# A nanobody against a DUF1659 domain-containing protein

The starting design is a 118-residue nanobody directed at a DUF1659 domain-containing protein from Bacillota.

Target sequence: MAVTANVKSVGLKIVSNYGEENGKIVKKSKTYSDVKSDATNESIYNTYKLIKNMQEPIGESCTKTIAEELMDVA

Starting nanobody: EVQLVESGGGLVQPGRSLTLSCAASGFTSGINAMGWYRQAPGKQRELVAAIAGGSTFYADSVKGRFTISRDNAKNSIYLQMNSLRPEDTALYYCAALYRYRGKDTTYWGQGTQVTVSS

Predicted starting complex, target first:
């Protein structure tokens, strides 16, 4: 008996720094969903670089998100 | 000389379609990523769509209506914009991420105006 995983979706999550508000740093995230499941980490990171260089908030992190469907394969 | 030249903007009625083009010239090696941004008056620039390594990325507000594509032979990208709405009105910029000798540089063009109005 084995439980296997199939990739259901891949996304690019960007956390950005919007500066201080009331003495606290405001950070917000945005996720670009429906990335191809075979997209390379390099292509995802290059897209992050393009986005952060053209946006006004300061890009702080780039996360590849993966959602997997688990199944019991007999 | 490195250049990005946008074209295809114009005035259209809601519900109609436009295709934007961006021609890249003067790059001596491959472009790592390209994309379309837009900026409406009084608003921040926002990503519309990007393409890198065969993968495409879309803002939620345009998903299902806009399609980015790339023609490597012509070193160009396109944005097919369907079902246009007044809130799509903006100056649309092409941008490119270019890596040369270990340095990443982002280039962008002058923009092409899209106006969606009755």
């Amino acid at each position: 008996m084995a439980v296997t995983a199939n990739v259901k979706s891949v996304g690019l999550k960007i956390v950005s720094n919007y500066g201080e508000e009331n003495g606290k740093i405001v950070k917000k995230s945005k996720t670009y969903s429906d990335v191809k499941s075979d997209a390379t980490n390099e292509s995802i990171y290059n897209t992050y670089k393009l986005i952060k260089n053209m946006q006004e908030p300061i890009g702080e992190s780039c996360t590849k998100t993966i959602a997997e469907e688990l199944m019991d394969v007999a | 000389e490195v250049q990005l030249v946008e074209s295809g903007g114009g005035l259209v009625q809601p519900g109609r379609s436009l295709t934007l083009s961006c021609a890249a010239s003067g790059f001596t090696s491959g472009i790592n990523a390209m994309g379309w941004y837009r900026q409406a008056p009084g608003k921040q620039r926002e990503l519309v769509a990007a393409i890198a390594g065969g993968s495409t990325f879309y803002a939620d507000s345009v998903k299902g209506r806009f399609t980015i594509s790339r023609d490597n032979a012509k070193n160009s990208i396109y944005l097919q914009m369907n079902s246009l709405r007044p809130e799509d009105t903006a100056l649309y910029y092409c941008a490119a991420l270019y890596r040369y000798r270990g340095k990443d540089t982002t280039y962008w063009g002058q923009g092409t105006q899209v106006t969606v109005s009755s």

Numbering runs sequentially along each chain and follows no antibody scheme. All three CDRs lie against the target's helical stretch from Ser43 to Met54. The nanobody's framework helps surround target Met54 and also reaches target Tyr32, Ser33 and Asp34. Every structure and outcome here is a computed prediction, with no laboratory measurement behind it.

Mutations are always in the nanobody, and each variant is compared with the baseline, the best design so far.

## Ala96 to Leu

Ala96 in CDR3 only grazes target Leu50. With leucine, predicted binding is essentially unchanged, and the baseline stays. The larger side chain remains at the margin of Leu50, so its extra hydrophobic surface probably goes unused.

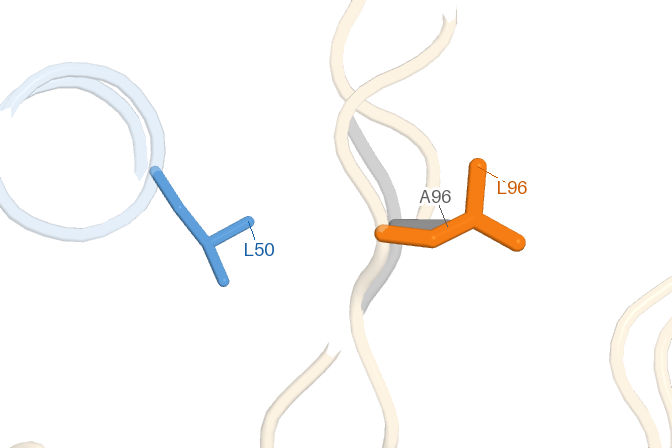
Ala96 to Leu beside target Leu50, with the old side chain gray, the new one orange and the target blue. Only one of the repeated predictions is pictured each time, with dashes for its possible hydrogen bonds; a bond that most other predictions lack is treated as absent in the text.

## Ala52 to Ile and Asp104 to Ala

Ala52 in CDR2 rests on target Ser43, while Asp104 in CDR3 forms a salt bridge with target Lys49. This variant is far less likely to bind, by the model, and is dropped. No reliable pose emerges. Crowding at the helix or loss of the charge pair could each be responsible.

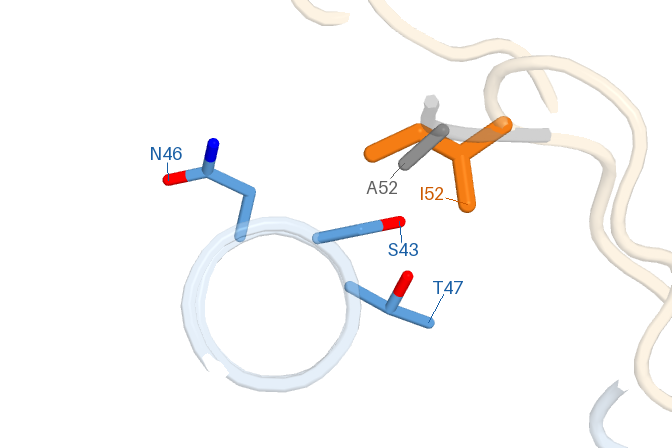
Ala52 to Ile, with target Ser43, Asn46 and Thr47.

## Phe57 to Ile and Thr106 to Val

Phe57 in CDR2 lies against target Leu12, Val35, Ile44 and Thr47. Thr106 in CDR3 hydrogen-bonds to target Asn53 and touches Met54. The modelled interface improves, and both mutations enter the baseline.

Ile57 meets target Tyr32 and Thr47, while Val106 contacts target Leu50, Asn53 and Met54. Binder Asp60 gains a salt bridge to target Lys30, although binder Tyr37 loses its hydrogen bonds to the helix backbone. The aliphatic pair may let the nanobody settle more comfortably, but their contributions cannot be separated.

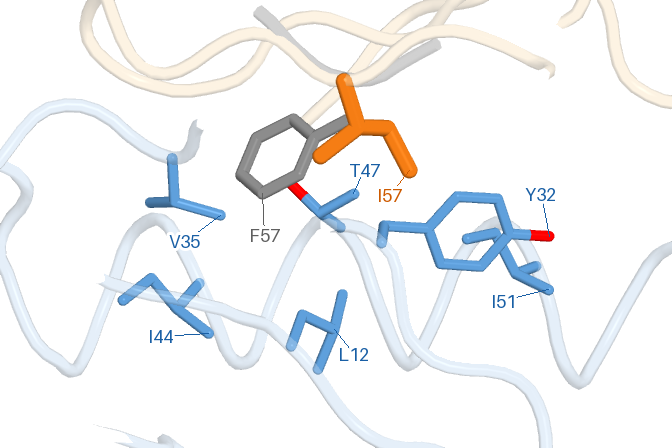
Phe57 to Ile amid target Leu12, Tyr32, Val35, Ile44, Thr47 and Ile51.

## Gly53 to Arg

Gly53 in CDR2 brushes target Ser43. Arginine is predicted to weaken binding, so glycine stays. Arg53 gains a backbone hydrogen bond to Ser43, and the contacts do not explain the decline.

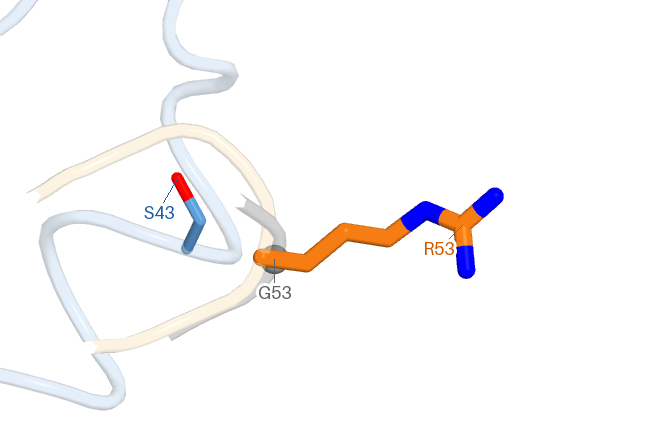
Gly53 to Arg beside target Ser43.

## Leu97 to Asn

Leu97 in CDR3 sits against target Asn46, Lys49 and Leu50. Predicted binding is stronger with asparagine, which is carried forward. Asn97 keeps the Lys49 and Leu50 contacts and adds a hydrogen bond to target Asn53, while binder Val106 loses touch with Leu50. Pairing one amide with another apparently outweighs the lost packing on this partly polar stretch of helix.

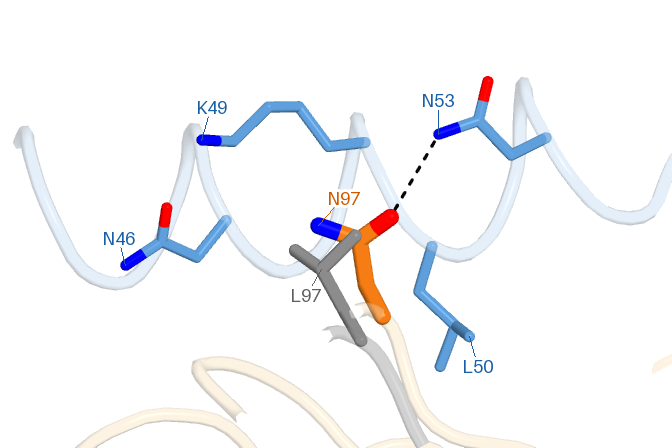
Leu97 to Asn, with target Asn46, Lys49, Leu50 and Asn53.

## Ala33 to Thr

Ala33 in CDR1 nestles against target Asn46 and Leu50. The modelled interface deteriorates sharply, and alanine is retained. Thr33 adds contact with target Thr47 and a hydrogen bond to the Asn46 backbone, but binder Asn97 loses its hold on target Lys49 and Asn53. The branched side chain seems to gain local contacts at the expense of the neighbouring loop.

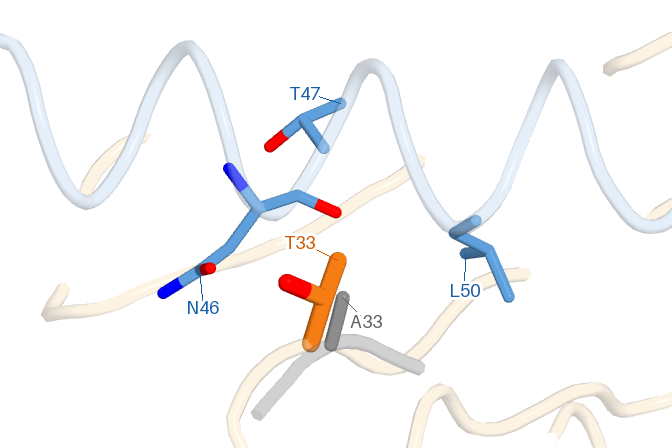
Ala33 to Thr against target Asn46, Thr47 and Leu50.

## Asn97 to Val

Asn97 touches target Lys49 and Leu50 and hydrogen-bonds to Asn53. Valine is predicted to destabilize the complex and is not kept. It preserves the packing, and binder Tyr37 gains contact with Leu50, but the hydrogen bond disappears. Both leucine and valine trail asparagine, which suggests that this bond matters.

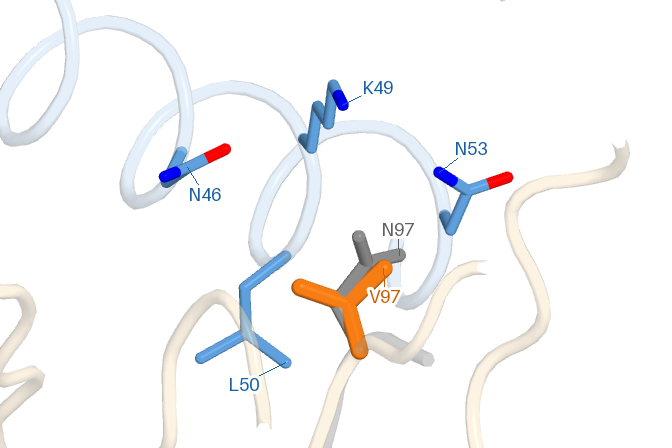
Asn97 to Val, with target Asn46, Lys49, Leu50 and Asn53.

## Ser55 to Gly and Ala95 to Tyr

Ser55 in CDR2 skims target Val35, Ala39, Ser43 and Ile44, and Ala95 in CDR3 abuts target Met54. Predicted binding is much weaker, leaving the baseline as it is. The model cannot place this variant with confidence. Tyrosine may overfill the space around Met54, though glycine could also loosen CDR2.

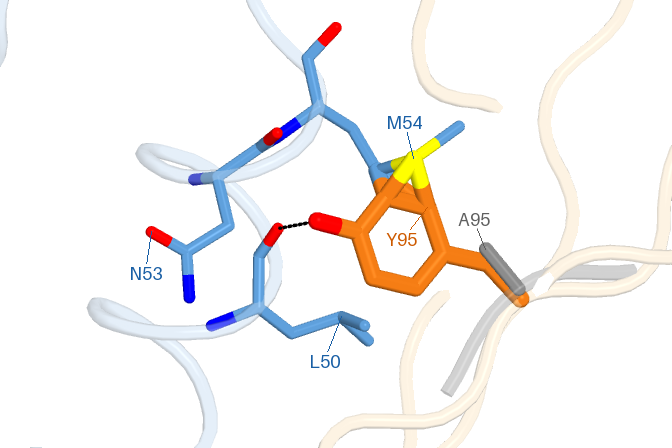
Ala95 to Tyr near target Leu50, Asn53 and Met54.

## Gly54 to Thr and Ser55 to Ala

In CDR2, Gly54 scarcely reaches target Lys36, and Ser55 sits loosely by target Val35, Ala39, Ser43 and Ile44. Together the mutations are predicted to stabilize the complex, and both join the baseline.

Ala55 fits against Ser43 and Ile44, while Thr54 lies lightly along the target loop before the helix. Binder Ala52 gains a backbone hydrogen bond to target Ser43, and binder Ile57 reaches target Leu12. Removing the serine hydroxyl may allow a closer approach, although threonine could share the credit.

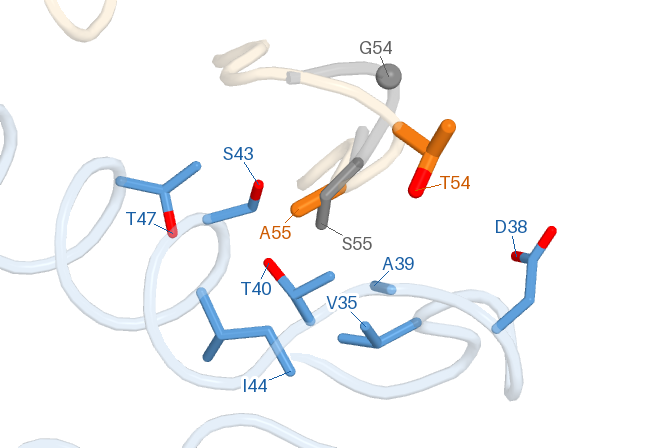
Ser55 to Ala and Gly54 to Thr, with target Val35, Asp38, Ala39, Thr40, Ser43 and Ile44.

## Gly53 to Asn

Gly53 still makes only glancing contact with target Ser43. The variant is about as likely to bind, by the model, and glycine remains. Asn53 is equally peripheral. Binder Thr54 gains hydrogen bonds to target Thr40 and Ser43, which perhaps only replace bonds to water.

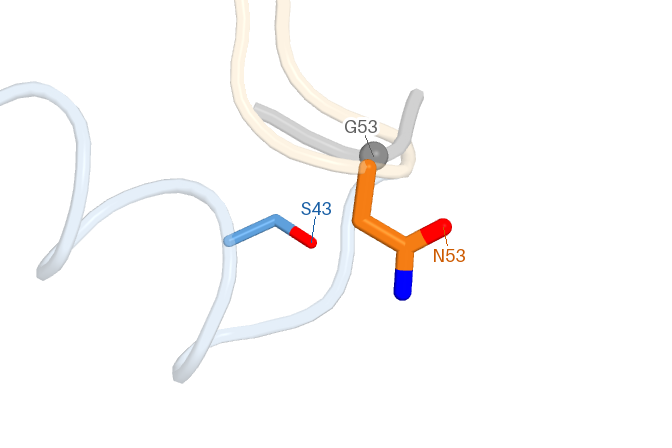
Gly53 to Asn beside target Ser43.

## Ala33 to Gln

The methyl group of Ala33 lies against target Asn46 and Leu50. Glutamine is predicted to weaken binding greatly and is discarded. There is no dependable pose to inspect, but the result fits the idea that this site has little spare room.

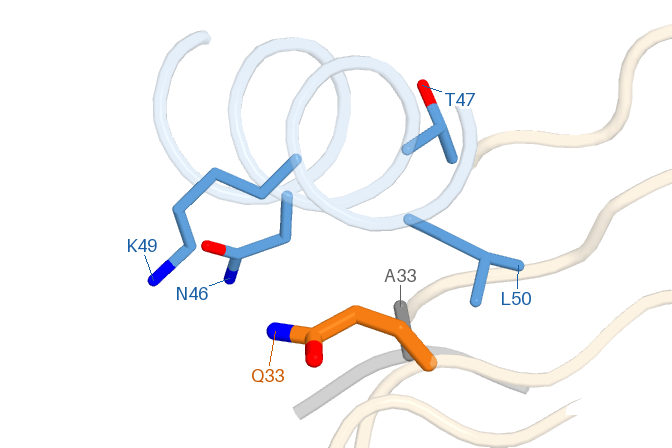
Ala33 to Gln, with target Asn46, Thr47, Lys49 and Leu50.

## Ala55 to Tyr and Ala95 to Leu

Ala55 contacts target Ser43 and Ile44, and Ala95 contacts target Met54. With both enlarged, the modelled interface deteriorates severely, so the alanines stay.

Tyr55 hydrogen-bonds to the target backbone at Leu12 and Tyr32, and Leu95 adds contact with target Leu50. However, binder Lys63 loses its salt bridge to target Asp34, and binder Ile57 and Asn97 lose some packing. Bulk at either site may lever the partners out of alignment.

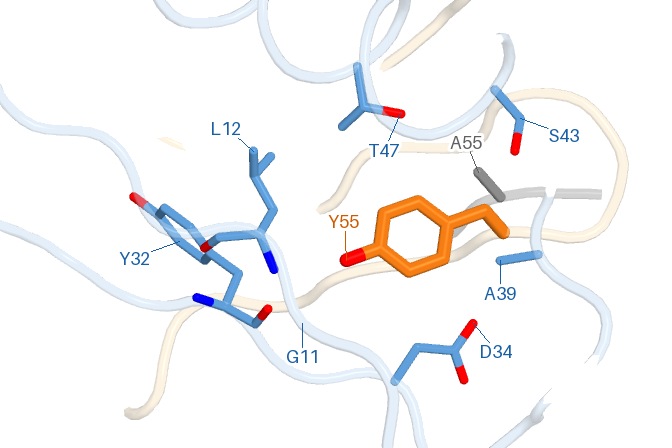
Ala55 to Tyr among target Leu12, Tyr32, Asp34, Ala39, Ser43 and Thr47.

## Ala33 to Asn and Tyr58 to Met

Ala33 rests on target Asn46 and Leu50, while Tyr58 in CDR2 just reaches target Tyr32. By the model, binding becomes far less likely, and neither mutation is kept. The pose is uncertain. Earlier variants make crowding at position 33 a plausible cause, without excluding an effect of methionine.

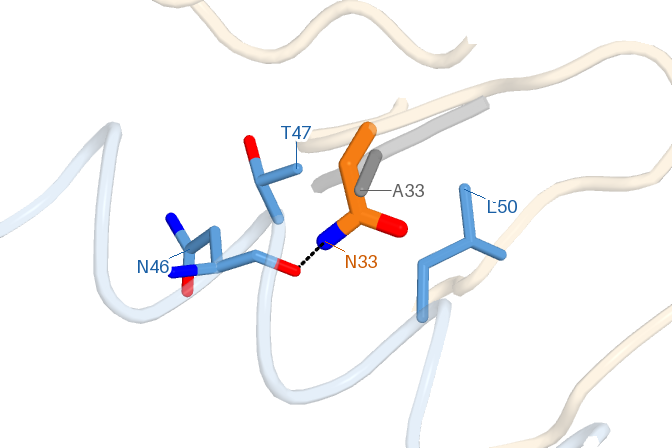
Ala33 to Asn, with target Asn46, Thr47 and Leu50.

## Ala55 to Ser and Val106 to Thr

Ala55 touches target Ser43 and Ile44, and Val106 touches target Asn53 and Met54. Restoring both starting residues makes predicted binding much weaker, and the baseline holds.

Thr106 regains its hydrogen bond to Asn53, but Ser55 loses its packing against Ile44. Binder Ala52 gives up its bond to Ser43, and binder Ile57 and Asn97 shed contacts. At least one of these sites apparently prefers a nonpolar group.

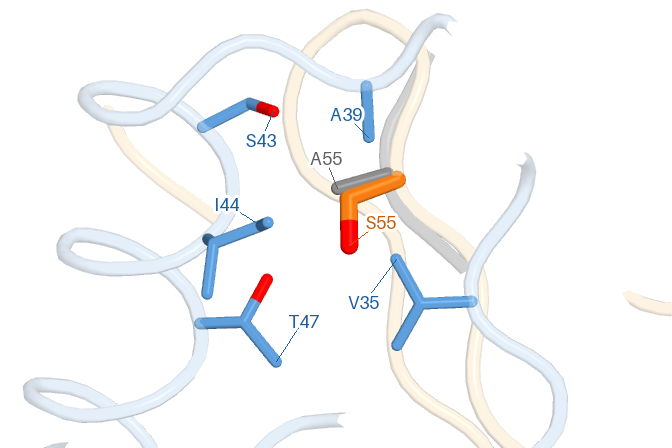
Ala55 to Ser near target Val35, Ala39, Ser43, Ile44 and Thr47.

## Asn32 to Glu and Thr54 to Ala

Asn32 in CDR1 leans on target Asn46, and Thr54 skirts the target loop around Ala39. The modelled interface is about as good as before, so the baseline is retained. Glu32 adds a salt bridge to target Lys49, and Ala54 settles against Ala39. The bridge may add little because binder Asp104 already pairs with that lysine, or the mutations may offset each other.

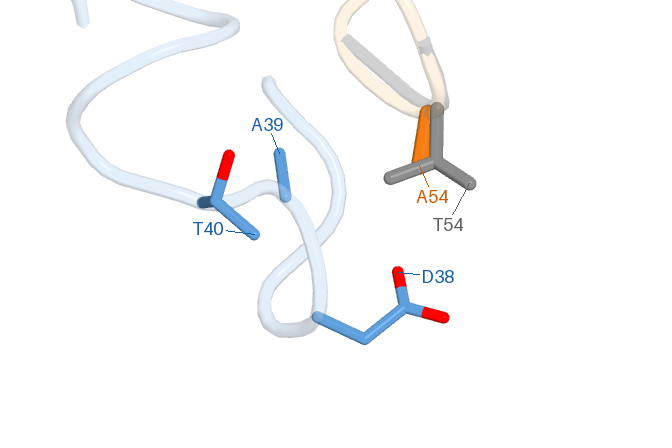
Thr54 to Ala beside target Asp38, Ala39 and Thr40.

## Ile57 to Phe and Val106 to Thr

Ile57 contacts target Leu12, Tyr32 and Thr47, while Val106 lies on target Asn53 and Met54. Reverting both is predicted to destabilize the complex severely, and the variant is set aside. Phe57 and Thr106 recover their original contacts, but binder Ala55 loses its packing and binder Asp60 its salt bridge to target Lys30. The ring may compete with Ala55 for target Ile44, although threonine may also contribute.

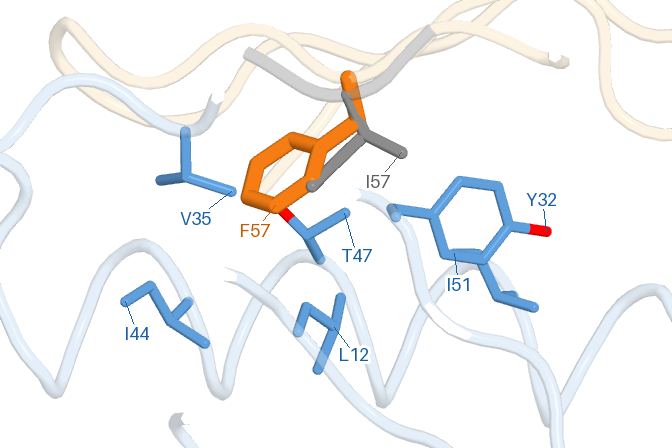
Ile57 to Phe amid target Leu12, Tyr32, Val35, Ile44, Thr47 and Ile51.

## The resulting design

The best design carries Gly54 to Thr, Ser55 to Ala, Phe57 to Ile, Leu97 to Asn and Thr106 to Val. Its predicted binding is far stronger than that of the starting design, and its interface is modelled with confidence.

Final nanobody: EVQLVESGGGLVQPGRSLTLSCAASGFTSGINAMGWYRQAPGKQRELVAAIAGTATIYADSVKGRFTISRDNAKNSIYLQMNSLRPEDTALYYCAANYRYRGKDTVYWGQGTQVTVSS

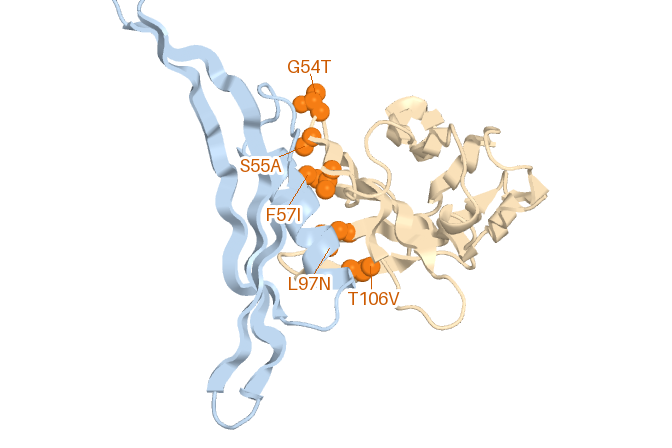
The final complex, with the target pale blue, the nanobody pale orange and the mutated side chains as orange spheres.

## What the target wants from a binder

The predictions favor a close fit along the target helix. The clearest preferences, from single mutations, are a small alanine at binder position 33 and an asparagine at 97 that can hydrogen-bond to target Asn53. Paired mutations suggest alanine at 55 and branched aliphatic residues at 57 and 106.

Around these, binder Tyr37, Arg45 and Ala95 contact target Met54, and binder Ala52 meets target Ser43. Binder Asp60, Lys63 and Asp104 form salt bridges with target Lys30, Asp34 and Lys49, respectively.

The predictions disfavor larger residues at 33, arginine at 53 and nonpolar replacements at 97. Less certainly, they argue against bulk at 52, 55 and 95. An added hydrogen bond is a poor bargain in these models when it comes with the loss of established contacts across the interface.